# Designing a minibinder against a HAD family hydrolase

The target was a HAD family hydrolase, or possibly one domain of it, from unclassified Chloroflexota.

Target sequence: MRIGIDLDDVMAICAVPYLRKFAEEFGVVLPDEQEIGWHLLSRMQKDTPYDKLVPGLERVTPEQRDRFRMKLYDGKFFGELEVYEDCPAVLEQLVAAGHELYFITARAERRRMITETWLREKGLFDYAKAVHLKPLGEFRPDQPRGRYDPQGSAAYKTRLAAELRLDAFCEDDDLISRRLAEAGVRVFLFDHPWNREVEHPLVTRVSGWSEVPDLLAAA

Starting binder sequence: MPRRSDRDEFRAFFELKERIGEVSDKANEYYEALTESDNPSREEIRLYERVRQLYLRIVDTEDTEKIRELLDLMQEFVELFERNERRRRRR

This is the structural model for those sequences.
């Protein structure tokens, strides 16, 4: 099968380290016993009141958050992430079974060198036929490149799935998973707090990589 | 007034990063072509490797002069590849 695979929070443990660095930078306290996830970050970037998200967040201006994100994402952050424990072994198994893997991320193209270096250091690079990052032309012209753009990322990945004739897509994102499924793509949705409302006949929720091989064989 | 100044600073920084993005798209496309070639130019490969090493060294910098240095090196690689590609096509 031809399989698209997201990087962040599918292969790379991303959202939790991001929130920790954000909390360190701005001196805010993250809820220890509450589910922390990417949807908190998404809400911080929407036209939504922030007063119920994180105590102290109101002291951080939108400009400060944008500067922090751009500095973090254009720095060493993507080179320092850990890999989900069962990911490498399962990717090797899928390739040995004759599947064709495509790494597809909404990370901006300028982050290719650090992304590919990380993939090589983790021993993952050679499993994929290609590594697709989000090119400049896929960003909306009315906002700075690198800002959170979930609609644009969903459109990009959906079009790429059609162009590559993908049979399945491993994803964690709420909106992207919905859009892929609506376009007729099978989605293996990696369970995270930010995607627990996603339901669709073409979406199969998984707790981790170990479930994916049997689910692919059952198709 | 101070908010306008901050917005202009953000815009200038993002514009520099955007220019790197544009050149990076070309550079990565050209490097992919080199890695698929039966006889890739060693000069082109070494120059791209210098780009990668500089990028990784300065990835955390706030120094715009170092970021411009990276942009210039990337552009040098793009121009070298395009010049050599024209030579390869004259056969």
């Amino acid at each position: 099968m031809r399989i698209g695979i997201d990087l962040d929070d599918v292969m790379a443990i991303c959202a939790v380290p991001y929130l920790r660095k954000f909390a360190e930078e701005f001196g805010v306290v993250l809820p220890d016993e509450q589910e922390i996830g990417w949807h908190l970050l998404s809400r911080m970037q929407k036209d939504t009141p922030y007063d119920k998200l994180v105590p102290g967040l109101e002291r951080v201006t939108p400009e400060q958050r944008d500067r922090f994100r751009m500095k973090l994402y254009d720095g060493k952050f993507f080179g320092e992430l850990e890999v989900y424990e069962d990911c490498p072994a399962v990717l090797e198994q899928l390739v040995a079974a004759g599947h064709e893997l495509y790494f597809i991320t909404a990370r901006a193209e300028r982050r290719r060198m650090i992304t590919e270096t990380w993939l090589r250091e983790k021993g993952l690079f050679d499993y994929a036929k290609a590594v697709h990052l989000k090119p400049l032309g896929e960003f909306r012209p009315d906002q700075p490149r690198g800002r959170y753009d979930p609609q644009g990322s969903a459109a990009y990945k959906t079009r790429l799935a059609a162009e590559l004739r993908l049979d399945a897509f491993c994803e964690d994102d709420d909106l992207i998973s919905r859009r892929l499924a609506e376009a007729g793509v099978r989605v293996f949705l990696f369970d995270h707090p930010w995607n627990r409302e996603v339901e669709h006949p073409l979406v199969t929720r998984v707790s981790g990589w170990s479930e994916v091989p049997d689910l692919l064989a059952a198709a | 007034m101070p908010r306008r100044s901050d917005r202009d600073e953000f815009r200038a920084f993002f514009e520099l990063k955007e220019r790197i993005g544009e050149v990076s798209d070309k550079a990565n496309e050209y490097y992919e072509a080199l890695t698929e070639s039966d006889n890739p130019s060693r000069e082109e490969i070494r120059l791209y490797e210098r780009v990668r090493q500089l990028y990784l060294r300065i990835v955390d910098t706030e120094d715009t002069e170092k970021i411009r240095e990276l942009l210039d090196l990337m552009q040098e690689f793009v121009e070298l590849f395009e010049r050599n590609e024209r030579r390869r096509r004259r056969r």

All structures and binding outcomes here are computed predictions, with no experimental measurements behind them.

## The binder's second helix

Incorporating R52V was predicted to boost affinity. The starting design had no reliable pose, whereas the variant docked with V52, on helix 2, just grazing the target's M113. A small hydrophobic side chain probably suited this methionine better than a long, charged arginine, although so light a contact hardly explained the whole gain. R52V became the baseline.

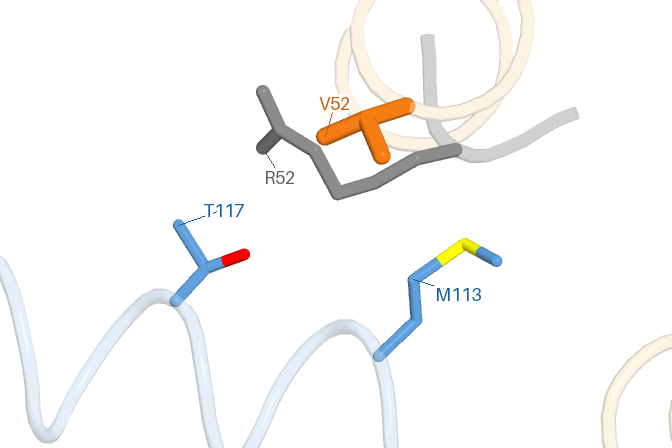
R52V near target M113 and T117, with the old side chain gray, the new one orange and target residues blue. Dashes in these pictures mark polar contacts in a single prediction; the text counts only contacts that most of the models share.

With Y55M, computed affinity fell sharply relative to the baseline. Y55, also on helix 2, had rested against the target's M113 and I114, and the variant could not be placed with confidence. Methionine is hydrophobic too, but its flexible chain may have been a poor substitute for a broad, rigid ring. Y55 stayed.

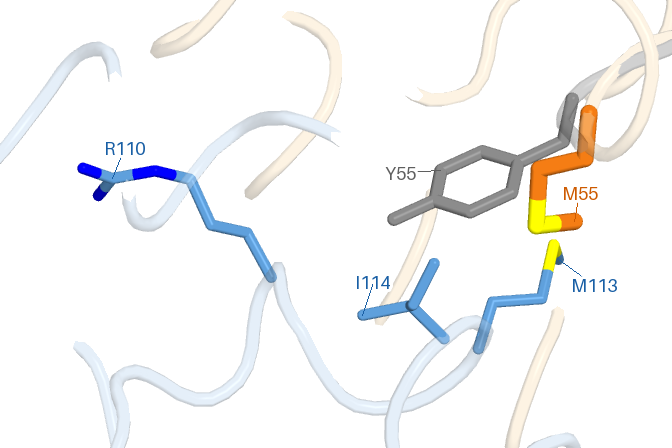
Y55M overlaid on the earlier design's pose, with target R110, M113 and I114.

## Helix 1 and the loop after helix 2

Under the F10W variant, the modelled interaction was disfavoured. F10, early in helix 1, had lain against the target's R67, and with tryptophan there was no dependable pose. The old contact offered no clear reason, since either ring can pack along an arginine. The baseline was kept.

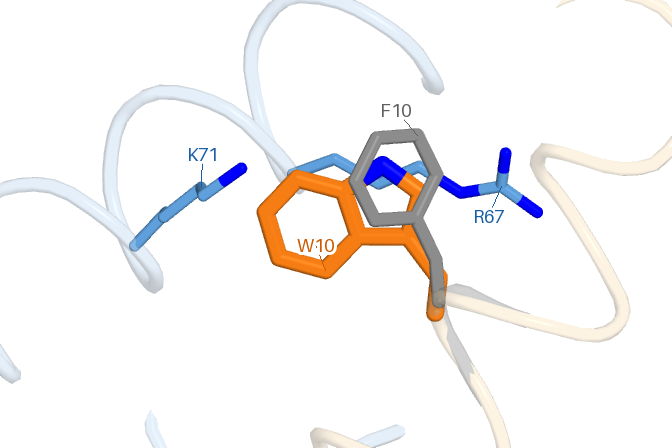
F10W overlaid on the earlier design's pose, with target R67 and K71.

V59Y made the binder's predicted binding much worse. V59, in the loop after helix 2, had nestled against the target's G75 and K76, and the variant had no convincing docked position. Glycine lets a neighbour come close to the backbone, so this site may have lacked room for a tyrosine ring. Valine was retained.

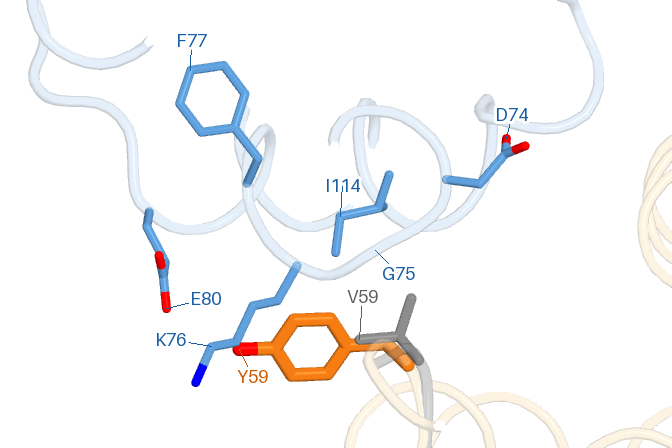
V59Y overlaid on the earlier design's pose, with target D74, G75, K76, F77, E80 and I114.

The F13W mutation boosted predicted affinity. F13, on helix 1, had made no consistent contact, but the larger indole reached the target's K71 and D74, probably covering their nonpolar carbons.

Contacts shifted elsewhere too. Binder D25 left target E109 and formed a hydrogen bond to the backbone of target L136, while binder N28 gained one to E109. Binder R7 lost its salt bridge with target E63, and binder E18 came away from target R145. The gain may therefore have reflected a reseating of the whole helix. F13W joined the baseline.

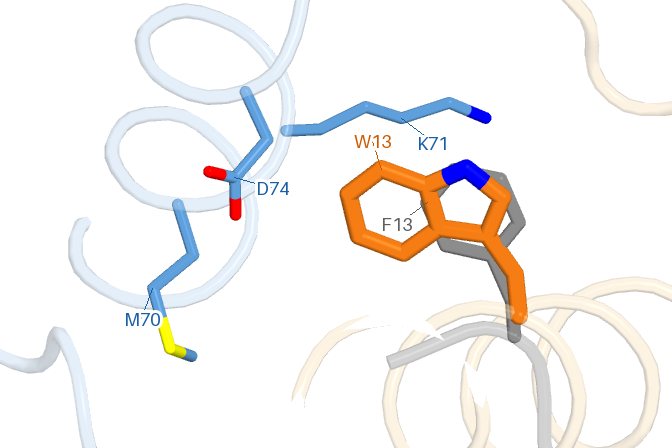
F13W with target M70, K71 and D74.

## Side chains across both helices and the loop

The Y48V variant's computed binding fell far short of the baseline's. Y48, on helix 2, had packed against the target's M113, and shortening it left no reliable pose. Aromatic rings pair well with methionine, and valine was presumably too short to reach it. The mutation was dropped.

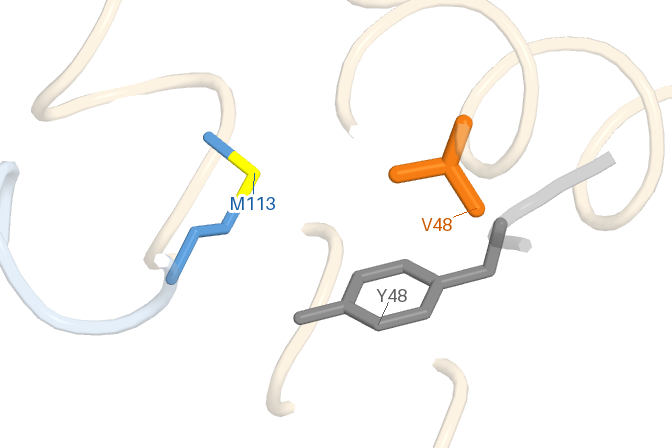
Y48V with target M113.

Incorporating E62T was predicted to reduce affinity greatly. E62, in the loop after helix 2, had formed a salt bridge with the target's K71, and the variant could not be docked confidently. Threonine has neither the charge nor the reach of glutamate, which suggested that this ion pair helped position the binder. E62 remained.

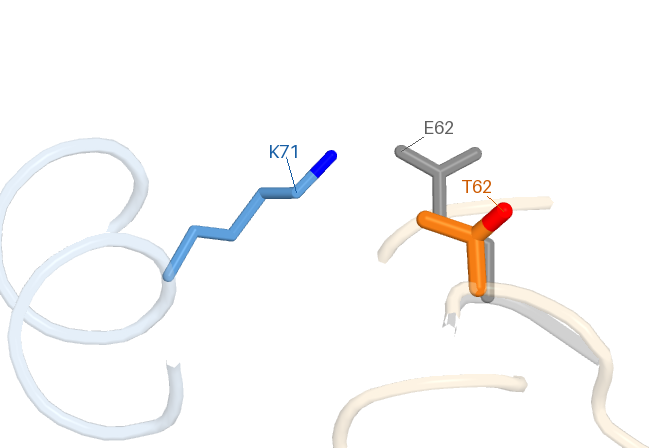
E62T with target K71.

With G21I, modelled affinity dropped far below the baseline. G21, midway along helix 1, had only brushed the target's R110 and L136, and isoleucine left the pose unresolved. Its bulky, branched side chain may have held the helix off the target. A faint contact need not mean spare room, and glycine was kept.

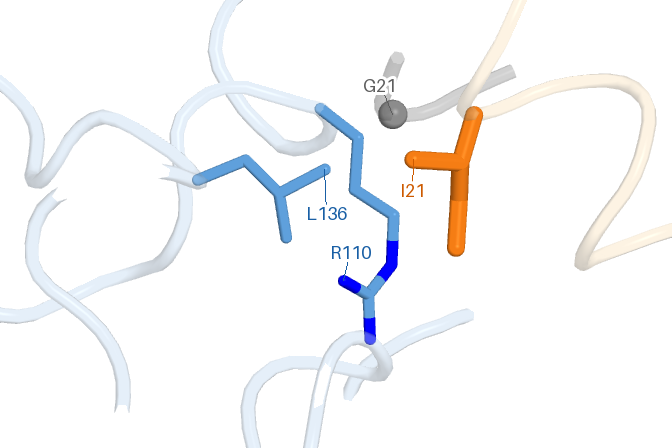
G21I with target R110 and L136.

Under Y55M, now tried with W13 present, the predicted interaction was strongly disfavoured. In this baseline, Y55 both packed against the target's M113 and I114 and hydrogen-bonded to the backbone of its R110. Methionine again gave no trustworthy pose. Since the earlier loss had occurred without that bond, the ring itself probably mattered. The baseline did not change.

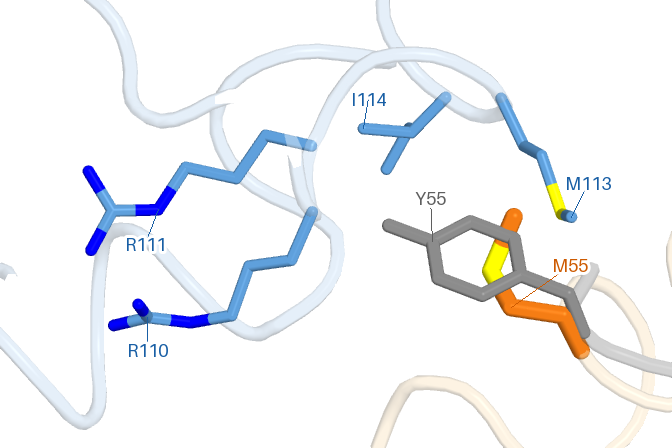
Y55M with target R110, R111, M113 and I114.

## Along the first helix and beyond

F10W, also revisited with W13 present, made the binder's computed binding better. Like F10, W10 lay against the target's R67 and K71, perhaps offering their long, positively charged side chains a wider aromatic face. The gain came even though binder K17 lost its hydrogen bond to the backbone of target D74.

Only F13W separated this background from the one in which F10W had fared worse, so the value of a mutation could depend on its neighbours. F10W was carried forward.

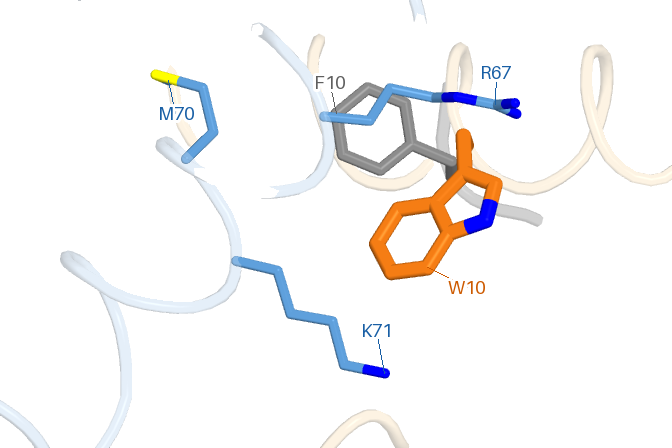
F10W with target R67, M70 and K71.

The D6S+G21D mutations, both on helix 1, compromised predicted affinity. D6 had skimmed the target's R67, and S6 made no lasting contact. D21 packed against the target's R110 and R145 and formed a salt bridge with R110, but binder D25 now sat close to the like-charged target E109. That repulsion, the cost of replacing glycine or the change at position 6 could each have outweighed the new ion pair. Neither mutation was kept.

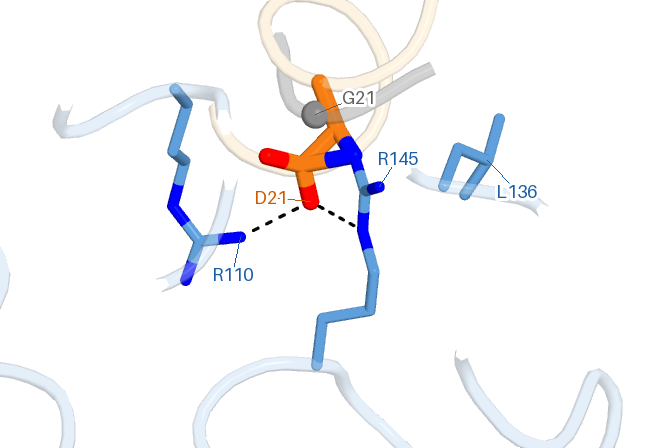
G21D with target R110, L136 and R145.

The F14K+S24A variant outperformed the baseline in modelled binding. On helix 1, K14 kept F14's contact with the target's M70, lost the one with its P144, and came near its positively charged R147, hardly an obvious benefit. A24 packed against target R110 as serine had, and binder K17 regained its hydrogen bond to the backbone of target D74. That bond, or alanine's preference for helices, may have helped, but neither mutation was tested alone. Both entered the baseline.

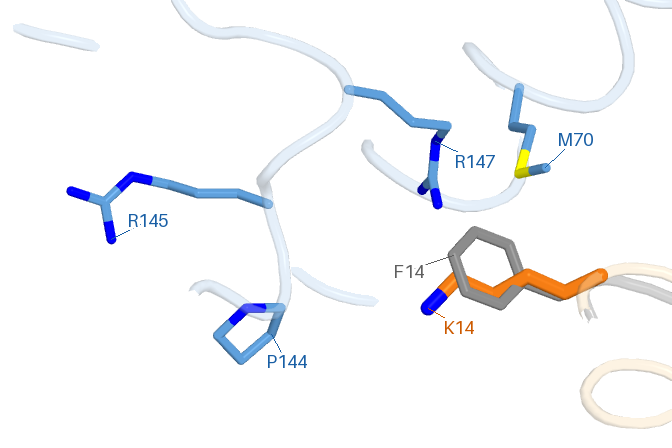
F14K with target M70, P144, R145 and R147.

Incorporating E32Q+R90G was predicted to raise affinity. Neither position 32, on helix 1, nor position 90, at the end of helix 3, touched the target consistently before or after, so the contacts did not explain the gain. The pair was carried forward.

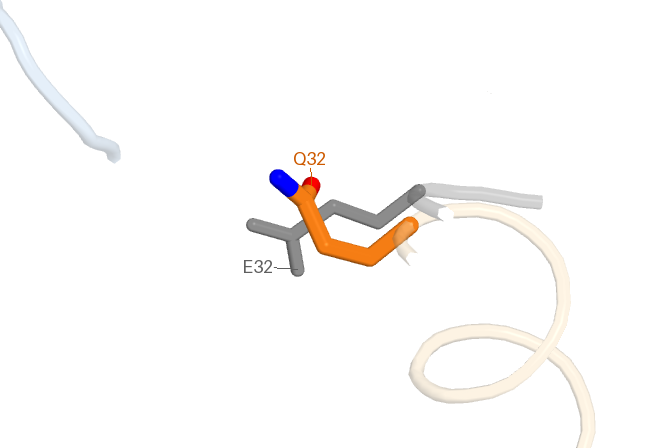
E32Q, with no target residue close enough to be drawn.

## The binder's contacts with the target backbone

With R4Y+K17M, computed affinity decreased steeply relative to the baseline. R4, in the N-terminal loop, had made no steady contact. K17, on helix 1, had packed against the target's D74 and hydrogen-bonded to its backbone, a bond that methionine's side chain cannot donate. The variant had no credible pose, but the loss could not be assigned to either mutation alone. Both were discarded.

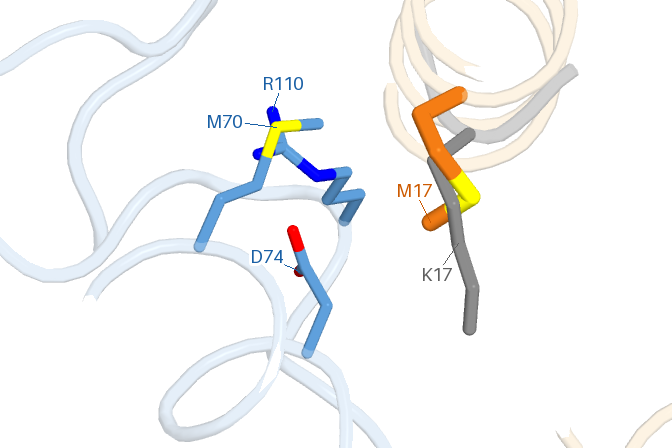
K17M overlaid on the earlier design's pose, with target M70, D74 and R110.

Under D25N+V59I, the predicted interaction was disfavoured. D25, on helix 1, had packed against the target's P135 and L136 and hydrogen-bonded to the L136 backbone. N25 instead leaned on target E109 and bonded to its backbone, while binder N28 lost its packing and hydrogen bond with E109. In the loop, I59 met target G75 and K76 as valine had. The rearranged polar contacts were a plausible cause, although the extra bulk of isoleucine could not be excluded. The baseline stood.

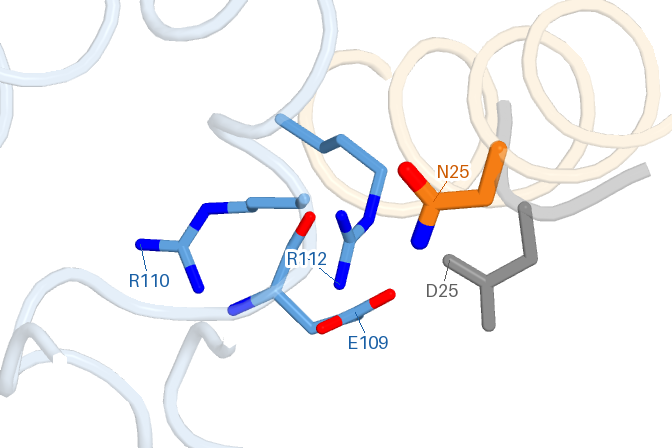
D25N, with the old binder overlaid on the new pose, near target E109, R110 and R112.

K17M+D25N made the modelled binding worse. M17 still packed against the target's D74, but without the backbone hydrogen bond. This time N25 kept both packing and the backbone bond at target L136, losing only the contact with target P135. Either loss might have contributed. Because this variant still docked, K17M did not always abolish the pose, which suggested that R4Y had played a part in the earlier, larger drop. The pair was not adopted.

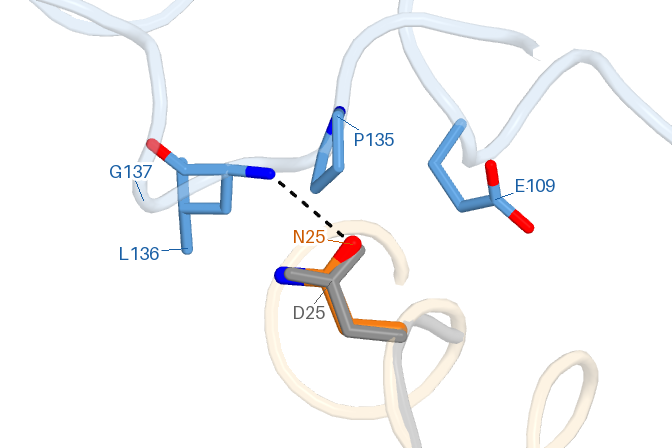
D25N with target E109, P135, L136 and G137.

## The complete interface

The best design combined R52V+F13W+F10W+F14K+S24A+E32Q+R90G. Its predicted binding was far better than that of the start, and its interface was modelled with confidence.

Final binder sequence: MPRRSDRDEWRAWKELKERIGEVADKANEYYQALTESDNPSREEIRLYERVVQLYLRIVDTEDTEKIRELLDLMQEFVELFERNERRRRGR

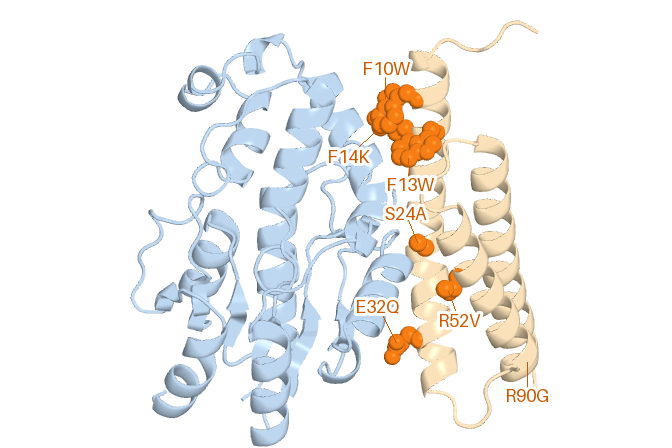
The final complex, with the target pale blue, the binder pale orange and side chains that differ from the start as orange spheres.

The predictions favoured large aromatic side chains on helix 1 against the target's R67, M70, K71 and D74. Binder W13 and W10 filled this role, with W10 helping only once W13 was present. On helix 2, they favoured a hydrophobic cluster around target M113 and I114, with tyrosine at binder positions 48 and 55 and valine at 52. Binder V51 and L56 extended that cluster, L56 reaching target T117, but neither was varied.

In the loop, the models preferred compact V59 against target G75 and K76, and acidic E62 paired with target K71. They also favoured keeping binder K17 and D25, which bonded to the backbone at target D74 and L136, although both were changed only alongside other mutations. Further polar contacts, untested by mutation, linked binder E22 to target R145, binder N28 to target E109, and binder D60 to the backbone of target K76.

The changes to avoid, on these predictions, were trading the rings at binder positions 48 or 55 for smaller or more flexible side chains, adding bulk at 21 or 59, and removing the acidic side chain at 62.